# Reshaping a minibinder against the phage terminase subunit Nu1

The surface this binder covered was a largely helical stretch of Nu1, a terminase subunit and phage DNA packaging protein from Alphaproteobacteria. It presented a tryptophan and a run of aliphatic side chains, interspersed with charged residues. The 89-residue minibinder lay against it with its first two helices.

Target sequence: MDNVVTAKQLADLIGITTEHVRRHQQAGVVFKTGRDKYLLRESIRGYCEHLRGVASGRGGDSAVATLTAERARQAREHADNTALKNAALRKELVPATDVVRGWADILTKVRAALLAVPSRVWQQAPHLTAEDKNIIDAELRLALAALGEGE

Starting binder: SEIRSTFLQAGKYMLRLVRLHKSGKISDEYFEEMGQKLLKALEALLIGAKLEGDSNAPTYAEAIKLFEKIIEDKDEDKAEEFISIIEAL

Predicted starting complex, target first:
């Protein structure tokens, strides 16, 4: 499917000037892929999101919006952790040791299973270089770290 | 395999969480948090299974989709189905 359009075609479709298309590309709202070539679906989506931001009256500063969204995500994560701690303190839950131990056992098994993967990959695909194995090992260790930090 | 046995243990743990939630012993918020942690663990195991060419990887992927529905619906029957699927491997 042809998902690439000219600035004129994109401008005509969404009802703005080609100068405005260029400004929106510079602002990260629409997406250019080459000389006078724009990604149609991604740019329509980006422009629609931009309009929703403008309609909400907060101004179009995408950097501020991104920071605000990250702040909202962090606040929700912190509140979730606090609620868990408060519930445990009120003793409204099943004995915490059983639930915590069950998760810890699973996490231990996940770690053991994933740390064995690089050796098995090397046995099955000896054409892989040491660098390839290091990349695989690094990705698996990042996934394990994310599990432990998702508290 | 270690991946299979861990999927099975996660399923049994989720069944326990569903039963605890049904009996009012854990909150909706706690159930959701623990369910999401387990889901992330299963997704990591699927990555490992795919990397080592495990022929069960497609089955693990389908089981993960079922696990998401268990979290959403808090469904004891779906949790037992998850366990049965993994036990058959």
């Amino acid at each position: 499917m042809d998902n690439v359009v000219t600035a004129k075609q994109l401008a005509d479709l969404i009802g703005i000037t080609t100068e405005h298309v260029r400004r929106h590309q510079q602002a990260g709202v629409v997406f250019k892929t080459g000389r006078d070539k724009y990604l149609l679906r991604e740019s329509i989506r980006g422009y629609c999101e931009h309009l929703r931001g403008v309609a909400s009256g907060r101004g179009g500063d995408s950097a501020v919006a991104t920071l605000t969204a990250e702040r909202a995500r962090q606040a929700r994560e912190h509140a979730d952790n606090t609620a868990l701690k408060n519930a445990a303190l009120r003793k409204e839950l099943v004995p915490a040791t059983d639930v915590v131990r069950g998760w810890a056992d699973i996490l231990t098994k996940v770690r053991a299973a994933l740390l064995a993967v690089p050796s098995r990959v090397w046995q099955q695909a000896p054409h892989l270089t040491a660098e390839d194995k290091n990349i695989i090992d690094a990705e698996l260790r990042l996934a394990l770290a994310a599990l432990g930090e998702g508290e | 395999s270690e991946i299979r046995s861990t999927f099975l243990q996660a399923g049994k743990y989720m069944l326990r969480l569903v039963r605890l939630h049904k009996s009012g012993k854990i909150s909706d918020e706690y159930f959701e948090e623990m369910g999401q942690k387990l889901l992330k663990a299963l997704e990591a195991l699927l990555i490992g299974a795919k990397l080592e060419g495990d022929s069960n990887a497609p089955t693990y992927a389908e089981a993960i989709k079922l696990f998401e529905k268990i979290i959403e619906d808090k469904d004891e029957d779906k949790a037992e189905e998850f366990i049965s699927i993994i036990e058959a491997l």

All structures and binding outcomes here were computed, not measured in the lab. A script chose the substitutions, and each step was compared with the parent sequence, meaning the best design up to that point. Substituted positions always belong to the binder.

## 1. L to W at position 45

The first step changed L to W at position 45, and the prediction was much weaker binding. In the parent sequence, this helix 2 leucine rested against target V110 and L114. The variant could not be placed reliably, so its contacts were unknown, but an indole was probably too bulky for that space. The leucine stayed.

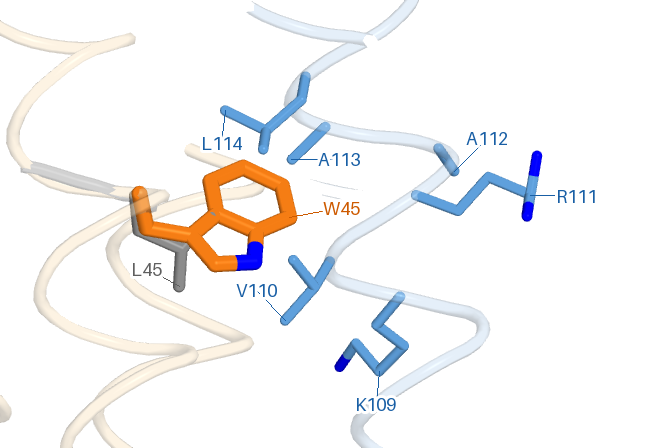
L to W at position 45, overlaid on the parent's pose, with the old side chain gray, the new one orange and target residues, including V110 and L114, blue. Throughout, dashed lines are the polar contacts of just the one model drawn; the text goes by what most predictions agree on, which may be fewer bonds.

## 2. E to N at position 2, K to M at position 40

Between the parent sequence and a variant with E to N at position 2 and K to M at position 40, the better predicted binder was the parent, by far. Binder E2 had touched target A113, while K40 only grazed target L147. No dependable pose emerged for the variant, and those modest contacts did not explain so large a loss.

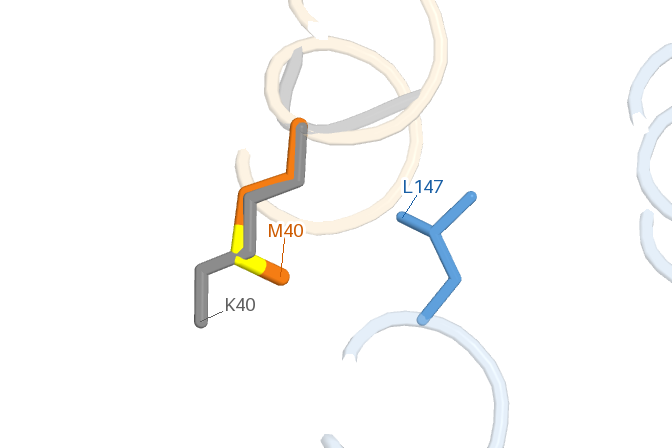
K to M at position 40 beside target L147, overlaid on the parent's pose.

## 3. L to T at position 38

With L to T at position 38, predicted affinity improved over the parent sequence. The helix 2 leucine had pressed against target W103 and I106, which threonine hardly reached, and binder M34 gained a contact with target V99. A smaller side chain may have let the helix settle more comfortably around the tryptophan. T38 was carried forward.

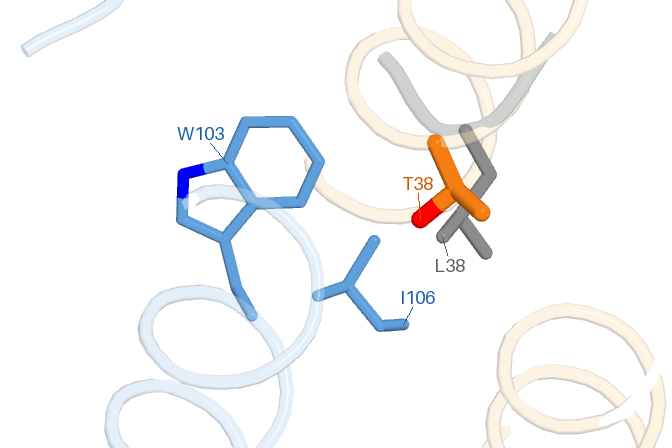
L to T at position 38, with target W103 and I106.

## 4. Y to V at position 30, G to I at position 48

After Y to V at position 30 and G to I at position 48, the modelled interface was plausibly less stable, and neither was kept. Valine retained little of the tyrosine's contact with target V99. Isoleucine reached target A113, L114 and V117, but the binder shifted, separating its E2, L51 and E52 from target A113, L140 and V117, respectively. Glycine lets helices approach closely, so I48 may have acted as a wedge, though the substitutions were not tested separately.

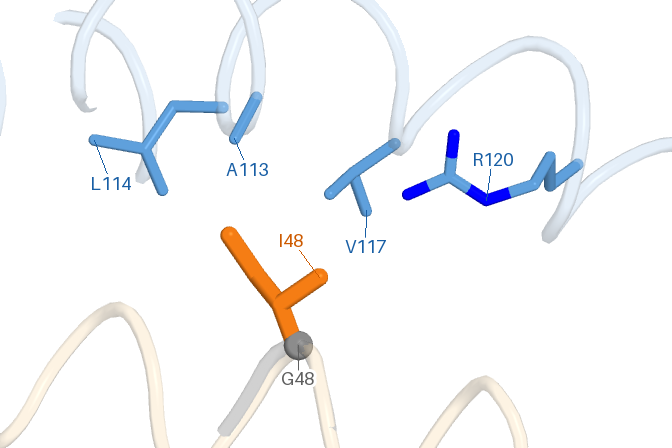
G to I at position 48 near target A113, L114 and V117, with the old binder overlaid on the new pose.

## 5. T to D at position 6

Changing T to D at position 6 was predicted to undermine the interaction severely. This helix 1 threonine had leaned on target K109, and the variant had no trustworthy placement. An acid beside a lysine can look attractive, but target I106 and V110 were also nearby, and stripping water from a carboxylate there was probably costly. T6 remained.

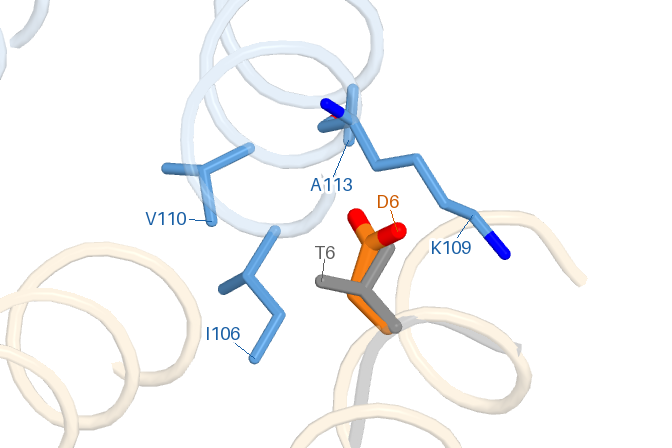
T to D at position 6 near target I106, K109 and V110, overlaid on the parent's pose.

## 6. A to L at position 44, D to E at position 73

On this prediction, A to L at position 44 with D to E at position 73 made binding stronger. Alanine had only skimmed target L114 and A143, whereas leucine nestled against both. The pose shifted, bringing binder I47, K50 and L51 onto target Q9, D2 and L40, while contacts of binder M34 with target V99 and binder L51 with target L140 disappeared.

Position 73, in helix 3, had no consistent target contact before or after. Better hydrophobic filling by L44 was therefore the likelier explanation, although it was not isolated. Both substitutions joined the parent sequence.

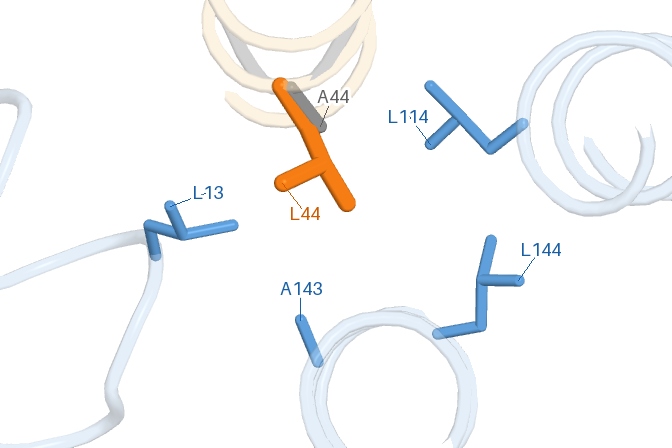
A to L at position 44 near target L114, A143 and L144, with the old binder overlaid on the new pose.

## 7. E to D at position 2, E to K at position 52

Next came E to D at position 2 and E to K at position 52, with essentially no predicted effect on binding. Binder D2 still touched target A113. On helix 2, E52 had formed a salt bridge with target R120 and a backbone hydrogen bond to target Q124. Lysine lost both and put a positive charge near that arginine, suggesting that the salt bridge had contributed little overall. The parent sequence stood.

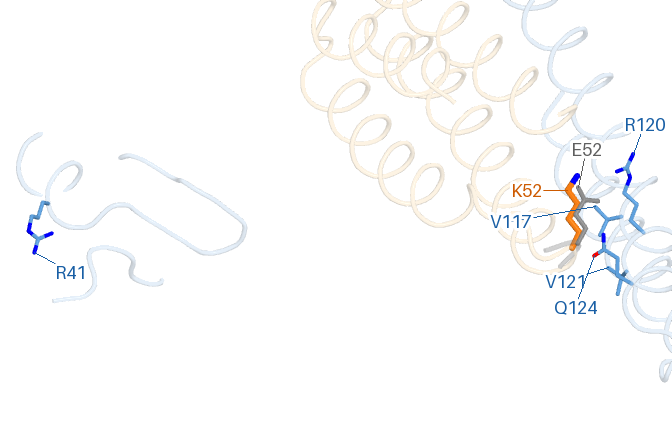
E to K at position 52, with target V117, R120 and Q124.

## 8. A to G at position 41

Of the parent sequence and the variant with A to G at position 41, neither was the clearly better predicted binder, so alanine stayed. It had contacted target W103 and L147, while glycine only brushed target V110 and L147 in a shifted pose. As in step 7, the contacts with target Q9, D2 and L40 vanished without evident cost, so they were probably incidental.

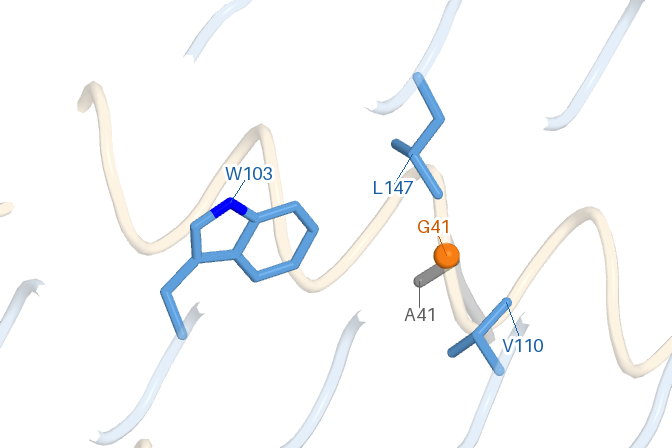
A to G at position 41, with target W103, V110 and L147.

## 9. Y to L at position 13, K to I at position 40

With Y to L at position 13 and K to I at position 40, computed affinity fell far below that of the parent sequence. Binder Y13 had lain across target V99, G102, W103 and I106 and hydrogen-bonded to the V99 backbone. Leucine kept much of the nonpolar contact but lost that bond and the reach to G102. Binder I40 met target V54 and L147, and the pose moved. Losing the tyrosine's anchoring was a plausible cause, but position 40 had also changed in step 2 and could have shared the blame.

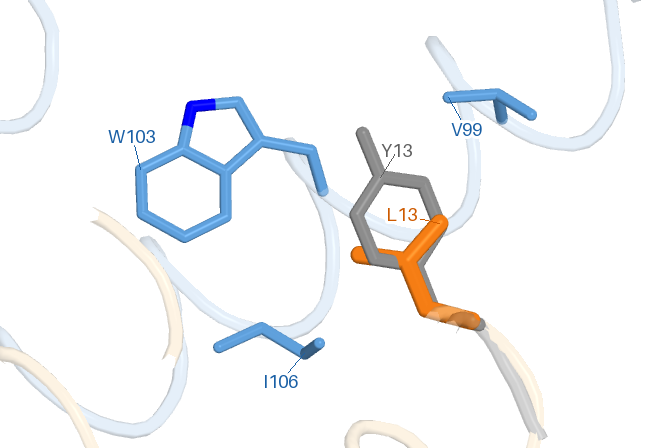
Y to L at position 13 near target V99, W103 and I106, with the old binder overlaid on the new pose.

## 10. Y to D at position 30, L to E at position 51

Following Y to D at position 30 and L to E at position 51, the modelled interface looked far less stable, and both were dropped. Binder Y30 had contacted target L89 and V99, whereas aspartate found no lasting partner. Binder L51 had sat against target L40 and V117, with a backbone hydrogen bond to target R41, while glutamate merely grazed target V117 and V121. Both substitutions offered charge to nonpolar surface, which likely compensated poorly for lost hydration.

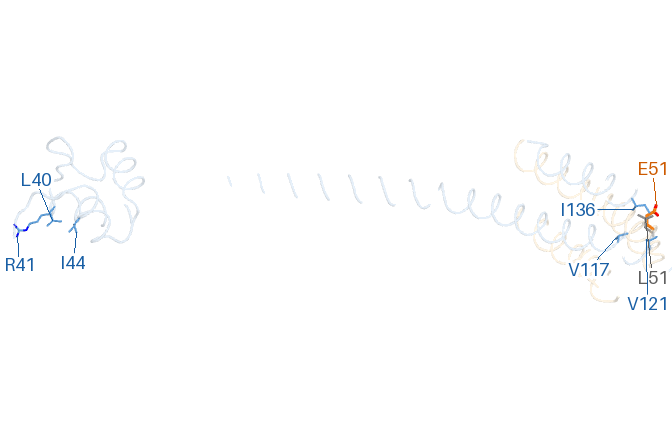
L to E at position 51, with target L40, R41, V117 and V121.

## 11. Y to L at position 30, E to L at position 52

Together, Y to L at position 30 and E to L at position 52 reinforced the predicted interaction. Binder L30 settled against target A96 and V99, and binder M34 regained its contact with that valine. L52 gave up glutamate's salt bridge and hydrogen bond but lay against target V117 and R120. Leucine can suit such a spot because an arginine's stem is nonpolar. Both substitutions were carried forward, with their individual contributions unresolved.

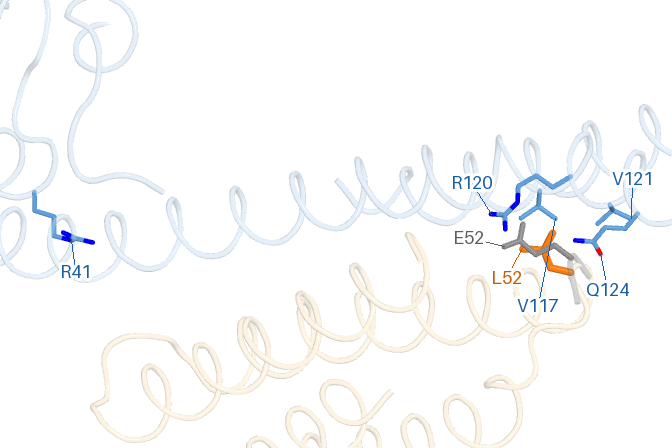
E to L at position 52, with target V117, R120 and Q124.

## 12. T to I at position 6, L to Q at position 52

By prediction, T to I at position 6 with L to Q at position 52 left binding about the same. Isoleucine added target V110 to the existing contact with target K109. Glutamine kept target V117 but let go of target R120, which formed a salt bridge with binder E2 instead. Either both substitutions were tolerated or their effects cancelled. Neither was adopted.

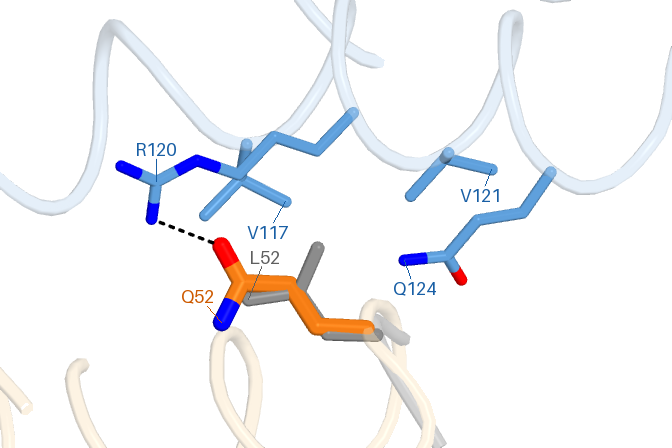
L to Q at position 52, with target V117 and R120.

## 13. T to L at position 38, G to V at position 48

This step combined T to L at position 38 with G to V at position 48, and predicted binding dropped sharply. L38 again pressed on target W103 and I106, and V48 met target A113, L114 and V117. Farther away, however, binder L17 and L30 lost their hold around target V99. This echoed the possible wedge in step 4, although undoing step 3 probably cost something too. The parent sequence was retained.

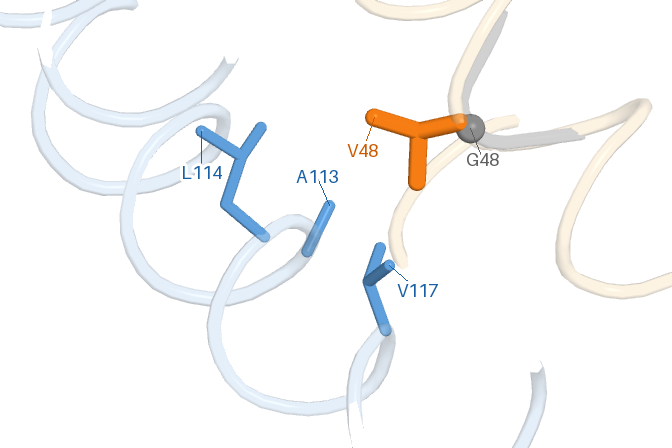
G to V at position 48 near target A113, L114 and V117, with the old binder overlaid on the new pose.

## 14. I to L at position 26, K to R at position 37

Between the parent sequence and the variant with I to L at position 26 and K to R at position 37, the prediction favored neither. Loop position 26 stayed at the fringe of the interface. Arginine preserved lysine's contact with target W103 and exchanged a contact with target G150 for a salt bridge to target E151. An ion pair at the chain's end, probably exposed and mobile, may have been worth little. Neither substitution was kept.

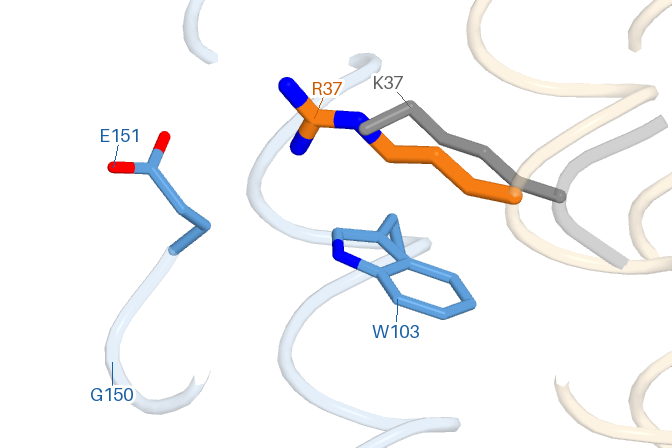
K to R at position 37, with target W103, G150 and E151.

## 15. R to Y at position 16

For R to Y at position 16, expected affinity showed no real departure from the parent sequence. The helix 1 arginine had only brushed target D98, and tyrosine made similarly faint contact with target D98 and V99. The position seemed too peripheral for this change of chemistry to matter, and R16 stayed.

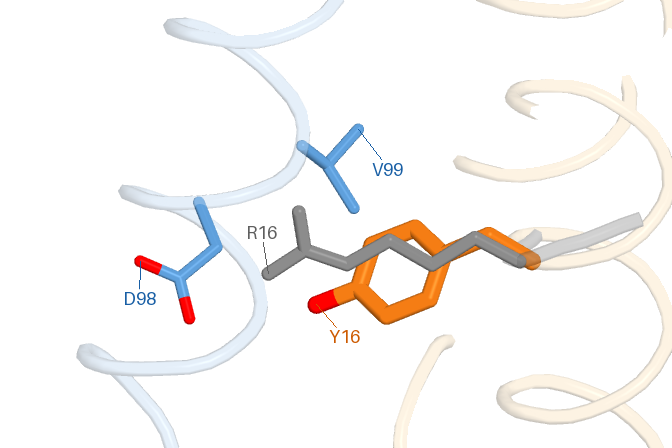
R to Y at position 16, with target D98 and V99.

## 16. A to K at position 41, L to F at position 44

After A to K at position 41 and L to F at position 44, the computed interface appeared much less stable. Lysine brought a charged side chain against target W103 and V110. Phenylalanine touched target L147 but abandoned leucine's seat among target L114, A143 and L144. Charge burial, an ill-fitting ring or both could have been responsible, and the pair was discarded.

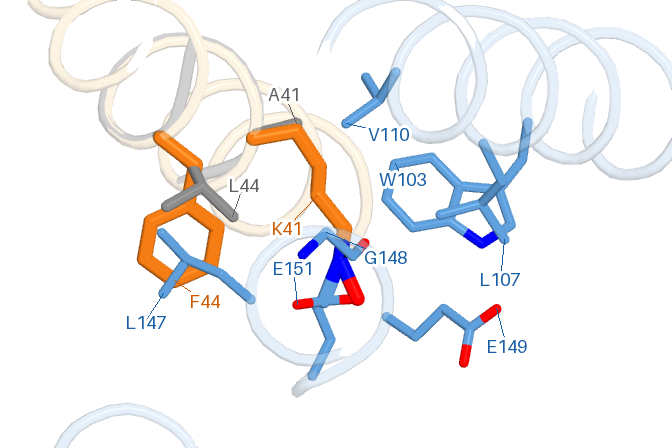
A to K at position 41 and L to F at position 44 near target W103, V110 and L147, with the old binder overlaid on the new pose.

## What this target wanted from a binder

The best design came from step 11 and was predicted to bind far better than the start, with a confidently modelled interface. It carried Y to L at position 30, L to T at 38, A to L at 44, E to L at 52 and D to E at 73.

Final binder: SEIRSTFLQAGKYMLRLVRLHKSGKISDELFEEMGQKTLKALELLLIGAKLLGDSNAPTYAEAIKLFEKIIEEKDEDKAEEFISIIEAL

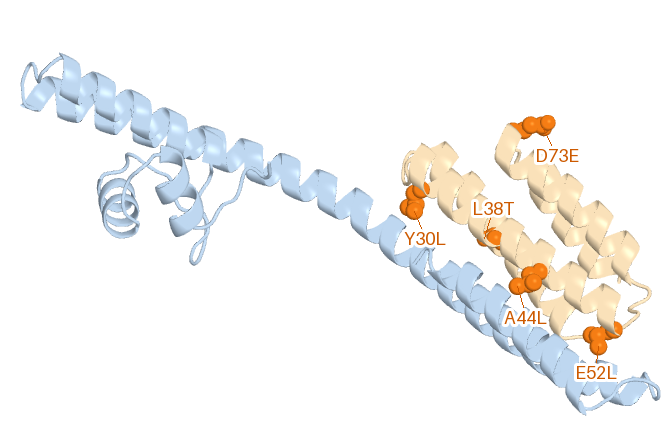
The final complex, with the target pale blue, the binder pale orange and side chains that differ from the start as orange spheres.

The predictions favored a mostly nonpolar face with carefully sized side chains. Binder Y13 supplied a ring and a hydrogen bond at target V99, with binder L30 and M34 alongside. Around target W103, threonine outperformed leucine at binder position 38, and a small residue sufficed at 41. Binder L44 and L45 covered the patch around target L114, while binder L51 and L52 met target V117. Binder positions 16, 26, 37 and 52 appeared more forgiving, and added salt bridges brought no evident gain.

The clearest things to avoid were tryptophan at binder position 45 and aspartate at 6. Paired substitutions also argued, less conclusively, against replacing binder Y13 or K40, putting charge at 30, 41 or 51, or placing phenylalanine at 44 or a branched side chain at 48. Extra local contact did not guarantee better predicted binding, so it paid to check what the rest of the interface had lost.